# Substitutions in an antibody Fv against a Lar family protein

The target was a Lar family restriction alleviation protein from Achromobacter.

Target sequence: MTMKLKPCPECGCPDEAYVDSNRHAEASWITCGYCDHQIQAKVDEETLTERWNALDRSNMPAFDPDA

Starting Fv, numbered sequentially along each chain: VH: QVQLVQSGAEVKKPGSSVKVSCKASGGTLRGFIIGWVRQAPGQGLEWVGSVERRKGTTNYARKFQGRVTITADKSSNIAYMELTSLRFEDTAVYYCARIYKRRELDDDDKVVYRMDVWGQGTTVTVSS VL: QSALTQPPSASGSPGQSVTISCTGTYNDIGGYGSVSWYQQHAGKVPKLMIFEVNMHASGVPDRFSGSKSGNTASLTVSGLQAEDEADYYCSSYDDSTGTFVFGGGTKLTVL

Modelled complex:
């Protein structure tokens, strides 16, 4: 079971990020469906999820669903 | 987890207009592309068009340009498709779908797409 | 009209394999196409089965597989079961027109 994704560090959206992978490219993506912020690497989904959750959120804005 | 709930069935006369709504629950539409696909009775799936709310970018199939307007409400989780000058052949089930997108690993200019969440459909019947 | 060509029907017996083709051009399938396959049971909404040519959507069993060669994408359904009886649509993004396109659909019958 993969860890739950923390909010998007760019827009603060708590629940629109998605983990995606392609085994033929041997790569994974996490994309915020709200603001299109994306990380990607040639790692599995679990490893990329750990990286997403480790991103710096000290400057993360308060999420404004109306903006 | 995100669900798309569409407005109810419509019966319209030729020459009139219809506006179908698509509301997301369990998430937001702000950063998504919402697409519209229709299916006439006994027929296949046909692309109508889309809107990307954040960028304001619209995409309309050539067949519908001039008759369709697709919008997303800035302050709510609702997208709309309005089709004008209705004809009998516009009788169909109209689906909204959320379009997932991402950039490719080695080509930031290439975007891949899939329609991962579909609304329940709205039947529009054009009848005299 | 859609540029993607599918056979109108396909059939097989339980336990067999069936392959459904989807032929387009370089601009929608051959070069950069992110080909998807949708399943639609009678009276139901379409369901994403395969995306990016060969990737499974969540909850899709491994007996559904996708591939691409040149300008033709293929959906193979192995180990056919009665519940696989449905319409199947391929879809892609056509770079030349900037629009999504669908195949005409294939009615899969399980005998």

All structures and binding outcomes here came from prediction, and none was measured.

## 1. Heavy R30F and Y100L

Together, heavy R30F in CDR-H1 and Y100L in CDR-H3 made predicted binding stronger. R30 had only grazed target Y34, whereas F30 packed against target E16, Y34, F63 and P65 and made a backbone hydrogen bond to E16. Heavy L100 kept the tyrosine's contact with target Y18 but lost the one with D20.

The phenyl ring plausibly suited that largely nonpolar patch, though neither substitution was tested alone. Both were carried forward in the running best.

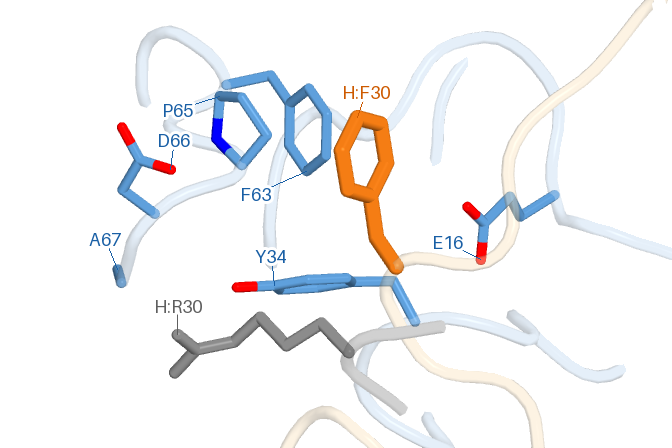
Heavy R30F near target E16, Y34, F63 and P65, with the old side chain gray, the new one orange and target residues blue. In every panel, a dashed line is a polar contact in that particular model; a bond that most other predictions lack is treated as absent in the text.

## 2. Heavy R102L

Predicted binding was weaker with heavy R102L in CDR-H3. The arginine had formed a salt bridge with target D20 and packed against D20 and W29. Leucine offered a nonpolar surface but no charge, which may explain the loss. The variant could not be placed reliably on the target.

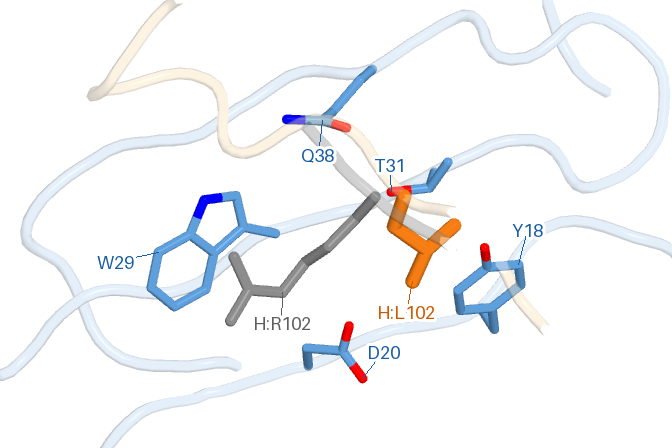
Heavy R102L overlaid on the earlier complex, near target D20 and W29.

## 3. Heavy R102P

Heavy R102P left predicted binding much weaker, and no dependable complex emerged. Proline cannot pair with target D20 as arginine did. It also restricts the backbone, so it may have distorted CDR-H3 as well.

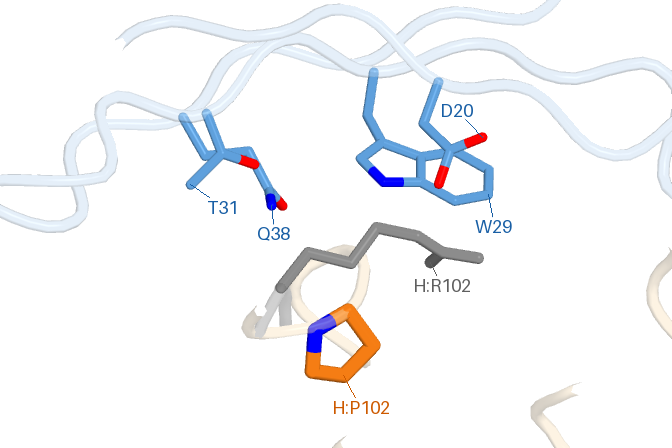
Heavy R102P with target D20, W29, T31 and Q38.

## 4. Heavy F30P

With heavy F30P, predicted binding became weaker. The model was too uncertain to show new contacts, but proline lacks both the aromatic ring that had lain against target Y34, F63 and P65 and a backbone NH to donate to target E16. Either loss could have mattered.

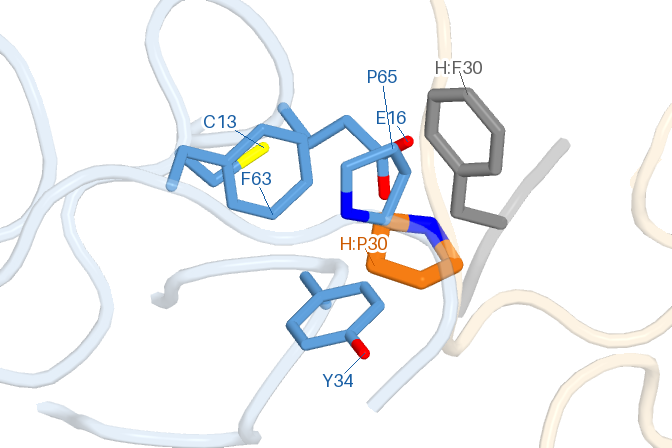
Heavy F30P superimposed on the earlier complex, beside target E16, Y34, F63 and P65.

## 5. Heavy R114N

Heavy R114N in CDR-H3 left predicted binding about the same. The salt bridge to target D20 disappeared, and asparagine found no consistent partner. That bridge may have been dispensable, although the Fv also docked differently, which complicated the comparison. The running best kept R114.

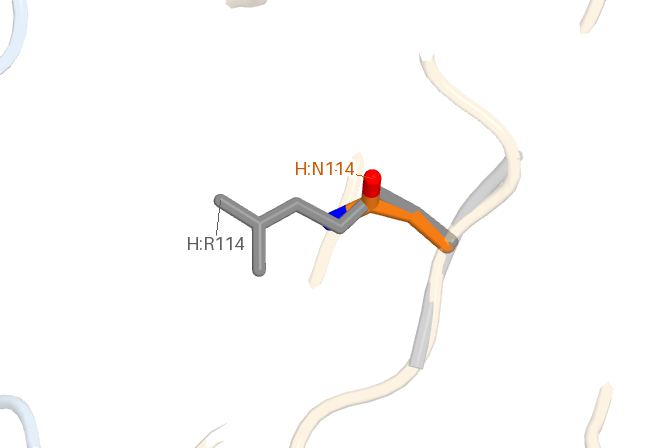
Heavy R114N, with the earlier binder overlaid on the new arrangement and no target residue near enough to draw.

## 6. Heavy F30W

Predicted binding was essentially unchanged by heavy F30W. Tryptophan reproduced the backbone hydrogen bond to target E16 and the packing against E16, Y34, F63 and P65. The patch apparently accepted either aromatic side chain without rewarding extra size, and F30 stayed.

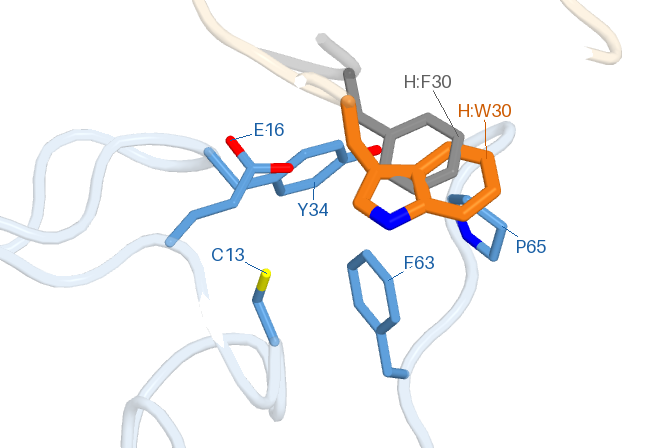
Heavy F30W among target E16, Y34, F63 and P65.

## 7. Heavy R102Y

The heavy R102Y variant had much weaker predicted binding and gave no trustworthy placement. A tyrosine might in principle stack on target W29 or hydrogen-bond to target D20, but it is neutral and less flexible than arginine. The result again suggested a need for a long, positively charged side chain.

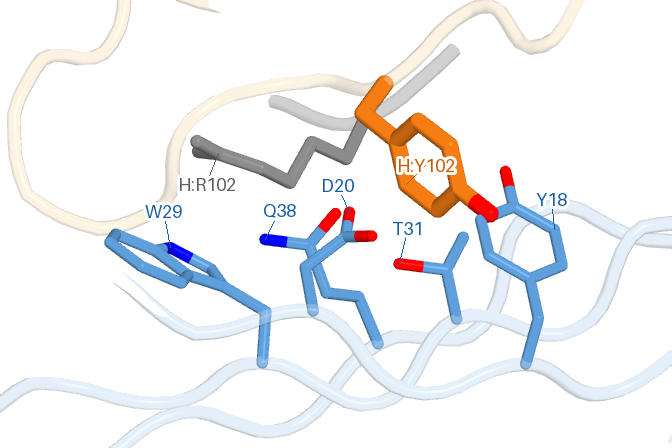
Heavy R102Y laid over the earlier complex, with target Y18, D20 and W29.

## 8. Heavy G31P and E104D

Combining heavy G31P in CDR-H1 with E104D in CDR-H3 made predicted binding much weaker. G31 had only brushed target E16, G33 and Y34, and E104 had scarcely reached target W29. Those marginal contacts did not explain the drop, and the new ones could not be determined. Proline may have disrupted a loop shape that glycine allowed, but the two effects were not separated.

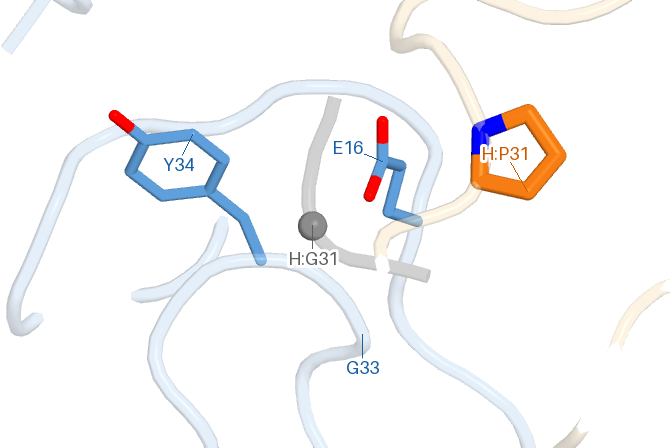
Heavy G31P overlaid on the earlier complex, near target E16, G33 and Y34.

## 9. Heavy R102E and L105I

Much weaker predicted binding followed heavy R102E and L105I, both in CDR-H3. R102 had paired with target D20, and L105 had packed against target Q40. The variant's binding mode was unresolved, but glutamate would be expected to repel D20. That fitted the other results at heavy 102, though isoleucine may also have contributed.

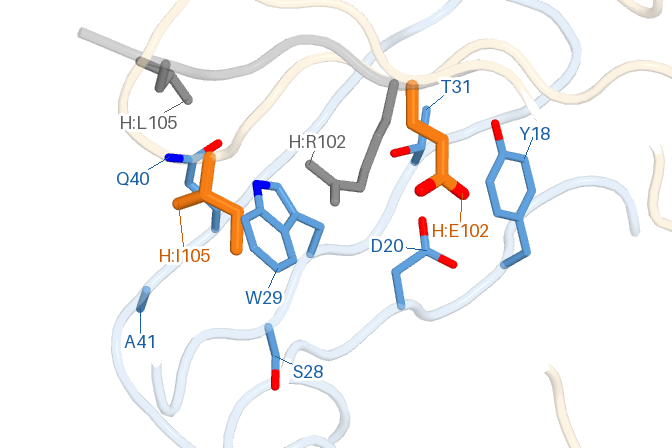
Heavy R102E and L105I superimposed on the earlier complex, with target D20, W29 and Q40.

## 10. Heavy L100N

Heavy L100N made predicted binding much weaker. Leucine, like the original tyrosine, had packed against target Y18, while the asparagine variant gave no reliable complex. A small polar amide was probably a poor cover for that aromatic ring.

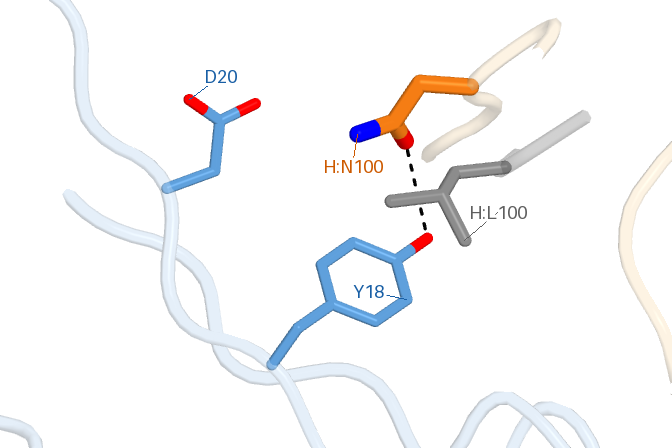
Heavy L100N beside target Y18 and D20.

## 11. Heavy T28L

Predicted binding came out weaker for heavy T28L in CDR-H1. Threonine had hydrogen-bonded to target E16. Leucine, which has no hydroxyl, made no persistent contact, and the Fv sat differently. A small polar side chain seemed the better match for that carboxylate.

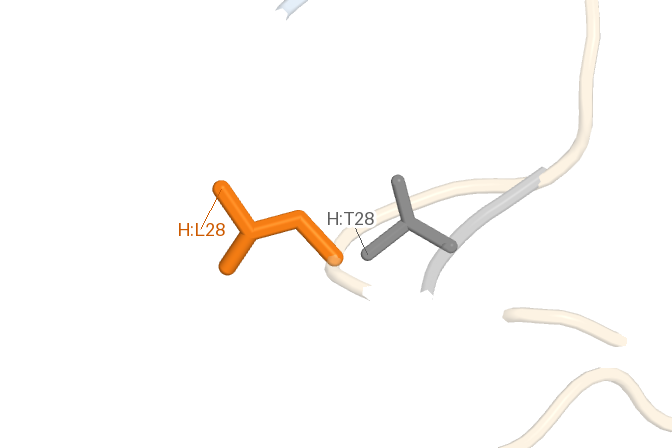
Heavy T28L, with the earlier binder laid over the new arrangement and no target residue within drawing range.

## 12. Light F51L

Light F51L, a framework substitution, made no appreciable difference to predicted binding. Phenylalanine had only skimmed target D20, and leucine had no lasting contact, so there was apparently little to lose. It was not carried forward.

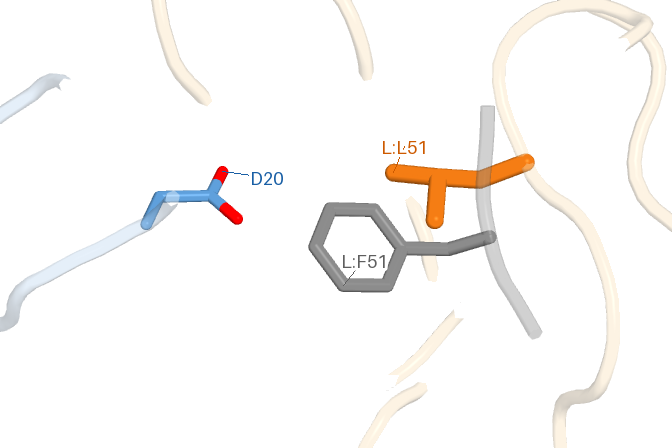
Light F51L near target D20.

## 13. Heavy L29N and R54I

Pairing heavy L29N in CDR-H1 with R54I in CDR-H2 gave weaker predicted binding. L29 had made little contact with target E16, while R54 had packed against target Y34 and hydrogen-bonded to its backbone. Isoleucine's side chain cannot make that bond, and asparagine might have unsettled CDR-H1. With both changed and the new structure uncertain, the cause remained open.

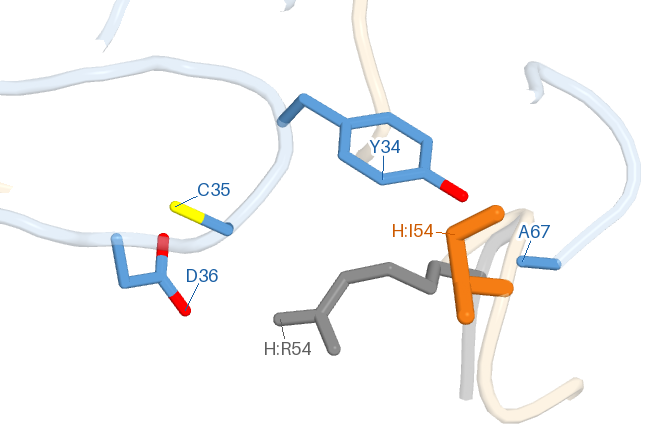
Heavy R54I overlaid on the earlier complex, near target Y34, C35 and D36.

## 14. Light F51Y

Light F51Y produced stronger predicted binding. Where phenylalanine had hardly met target D20, tyrosine hydrogen-bonded to it. Elsewhere, heavy L29 gained a backbone hydrogen bond to target E16.

Since phenylalanine and leucine had performed alike here, the added hydroxyl was the likely source of the gain, giving the carboxylate a donor. This variant became the running best.

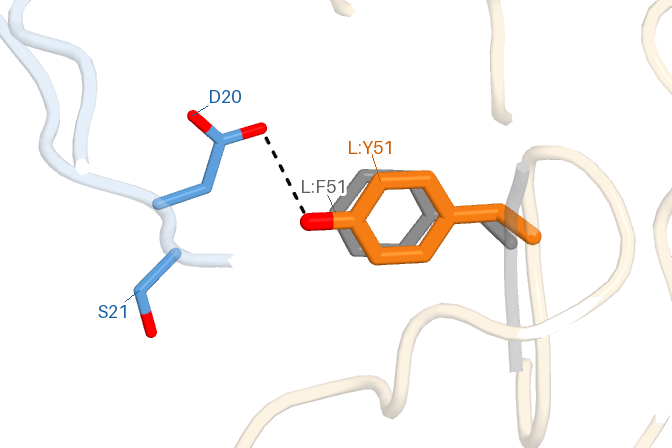
Light F51Y with target D20 and S21.

## 15. Heavy E104G

Predicted binding grew stronger with heavy E104G. Glutamate had only grazed target W29, whereas glycine made a backbone hydrogen bond to it. Heavy L105 gained packing against target A27, as did light Y51 against target D20. Meanwhile, heavy R103 lost its backbone hydrogen bond to target W29 and its bond to the backbone of target D36.

Glycine's flexibility may have let the loop settle against the target strand, and removing a negative charge near an acidic surface may also have helped. The substitution joined the running best.

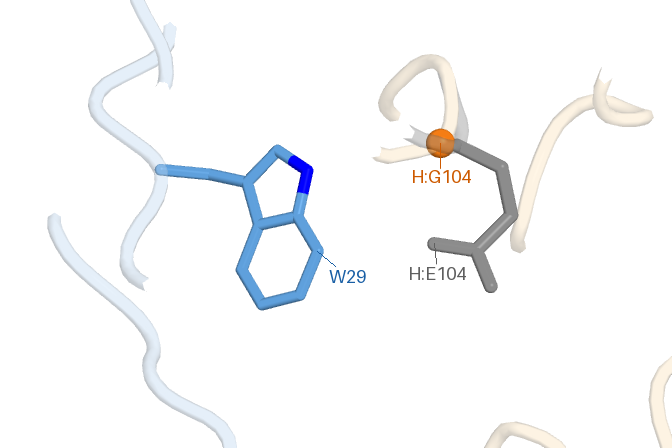
Heavy E104G beside target W29.

## 16. Light M55A

With light M55A in CDR-L2, predicted binding was stronger. Methionine had packed against target S21, N22 and W29, and alanine kept only N22. However, light E52 and N54 gained hydrogen bonds to target N22, and heavy R103 recovered its backbone bond to target W29. Heavy L105 lost its contact with target K42.

The smaller side chain probably made room for its polar neighbors to approach. This substitution was also kept.

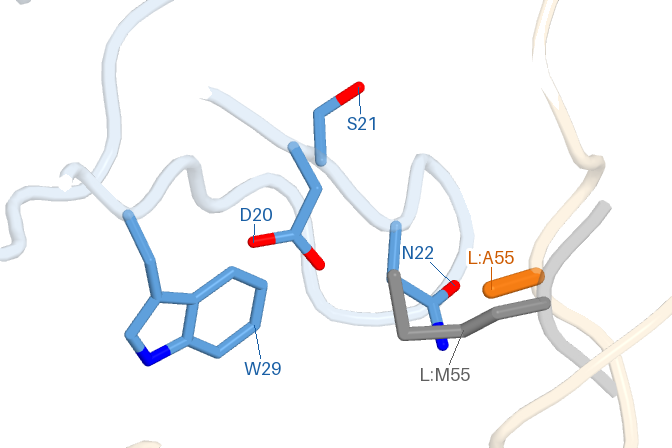
Light M55A with target D20, S21, N22 and W29.

## The final design

The best design overall was variant 16, carrying heavy R30F, Y100L and E104G with light F51Y and M55A. Its predicted binding was much stronger than that of the starting Fv, and its interface was modelled with confidence.

Final sequence: VH: QVQLVQSGAEVKKPGSSVKVSCKASGGTLFGFIIGWVRQAPGQGLEWVGSVERRKGTTNYARKFQGRVTITADKSSNIAYMELTSLRFEDTAVYYCARILKRRGLDDDDKVVYRMDVWGQGTTVTVSS VL: QSALTQPPSASGSPGQSVTISCTGTYNDIGGYGSVSWYQQHAGKVPKLMIYEVNAHASGVPDRFSGSKSGNTASLTVSGLQAEDEADYYCSSYDDSTGTFVFGGGTKLTVL

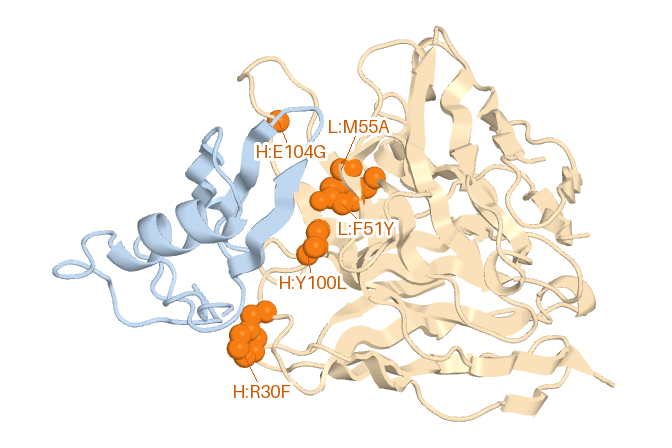
The whole final complex, with the target pale blue, the binder pale orange and side chains that differ from the start as orange spheres.

## What this target wants from a binder

The predictions favored positive charge and hydrogen-bond donors around target D20. Heavy R102 was the clearest requirement, since every variant replacing it fared worse. Tyrosine at light 51 added a useful donor, while heavy R114 appeared replaceable.

For packing, they favored an aromatic residue at heavy 30 against target Y34, F63 and P65, and a hydrophobic one at heavy 100 against target Y18. Target E16 was held by heavy T28 and the backbone of heavy 29 to 31. Small residues did well at heavy 104 and light 55, probably by allowing hydrogen bonds to target W29 and N22.

The predictions argued against neutral or acidic replacements at heavy 102, proline at heavy 30, a small polar residue at heavy 100, and leucine in place of the hydroxyl-bearing heavy T28. Heavy G31P with E104D, and heavy L29N with R54I, were also disfavored, but were tested only as pairs.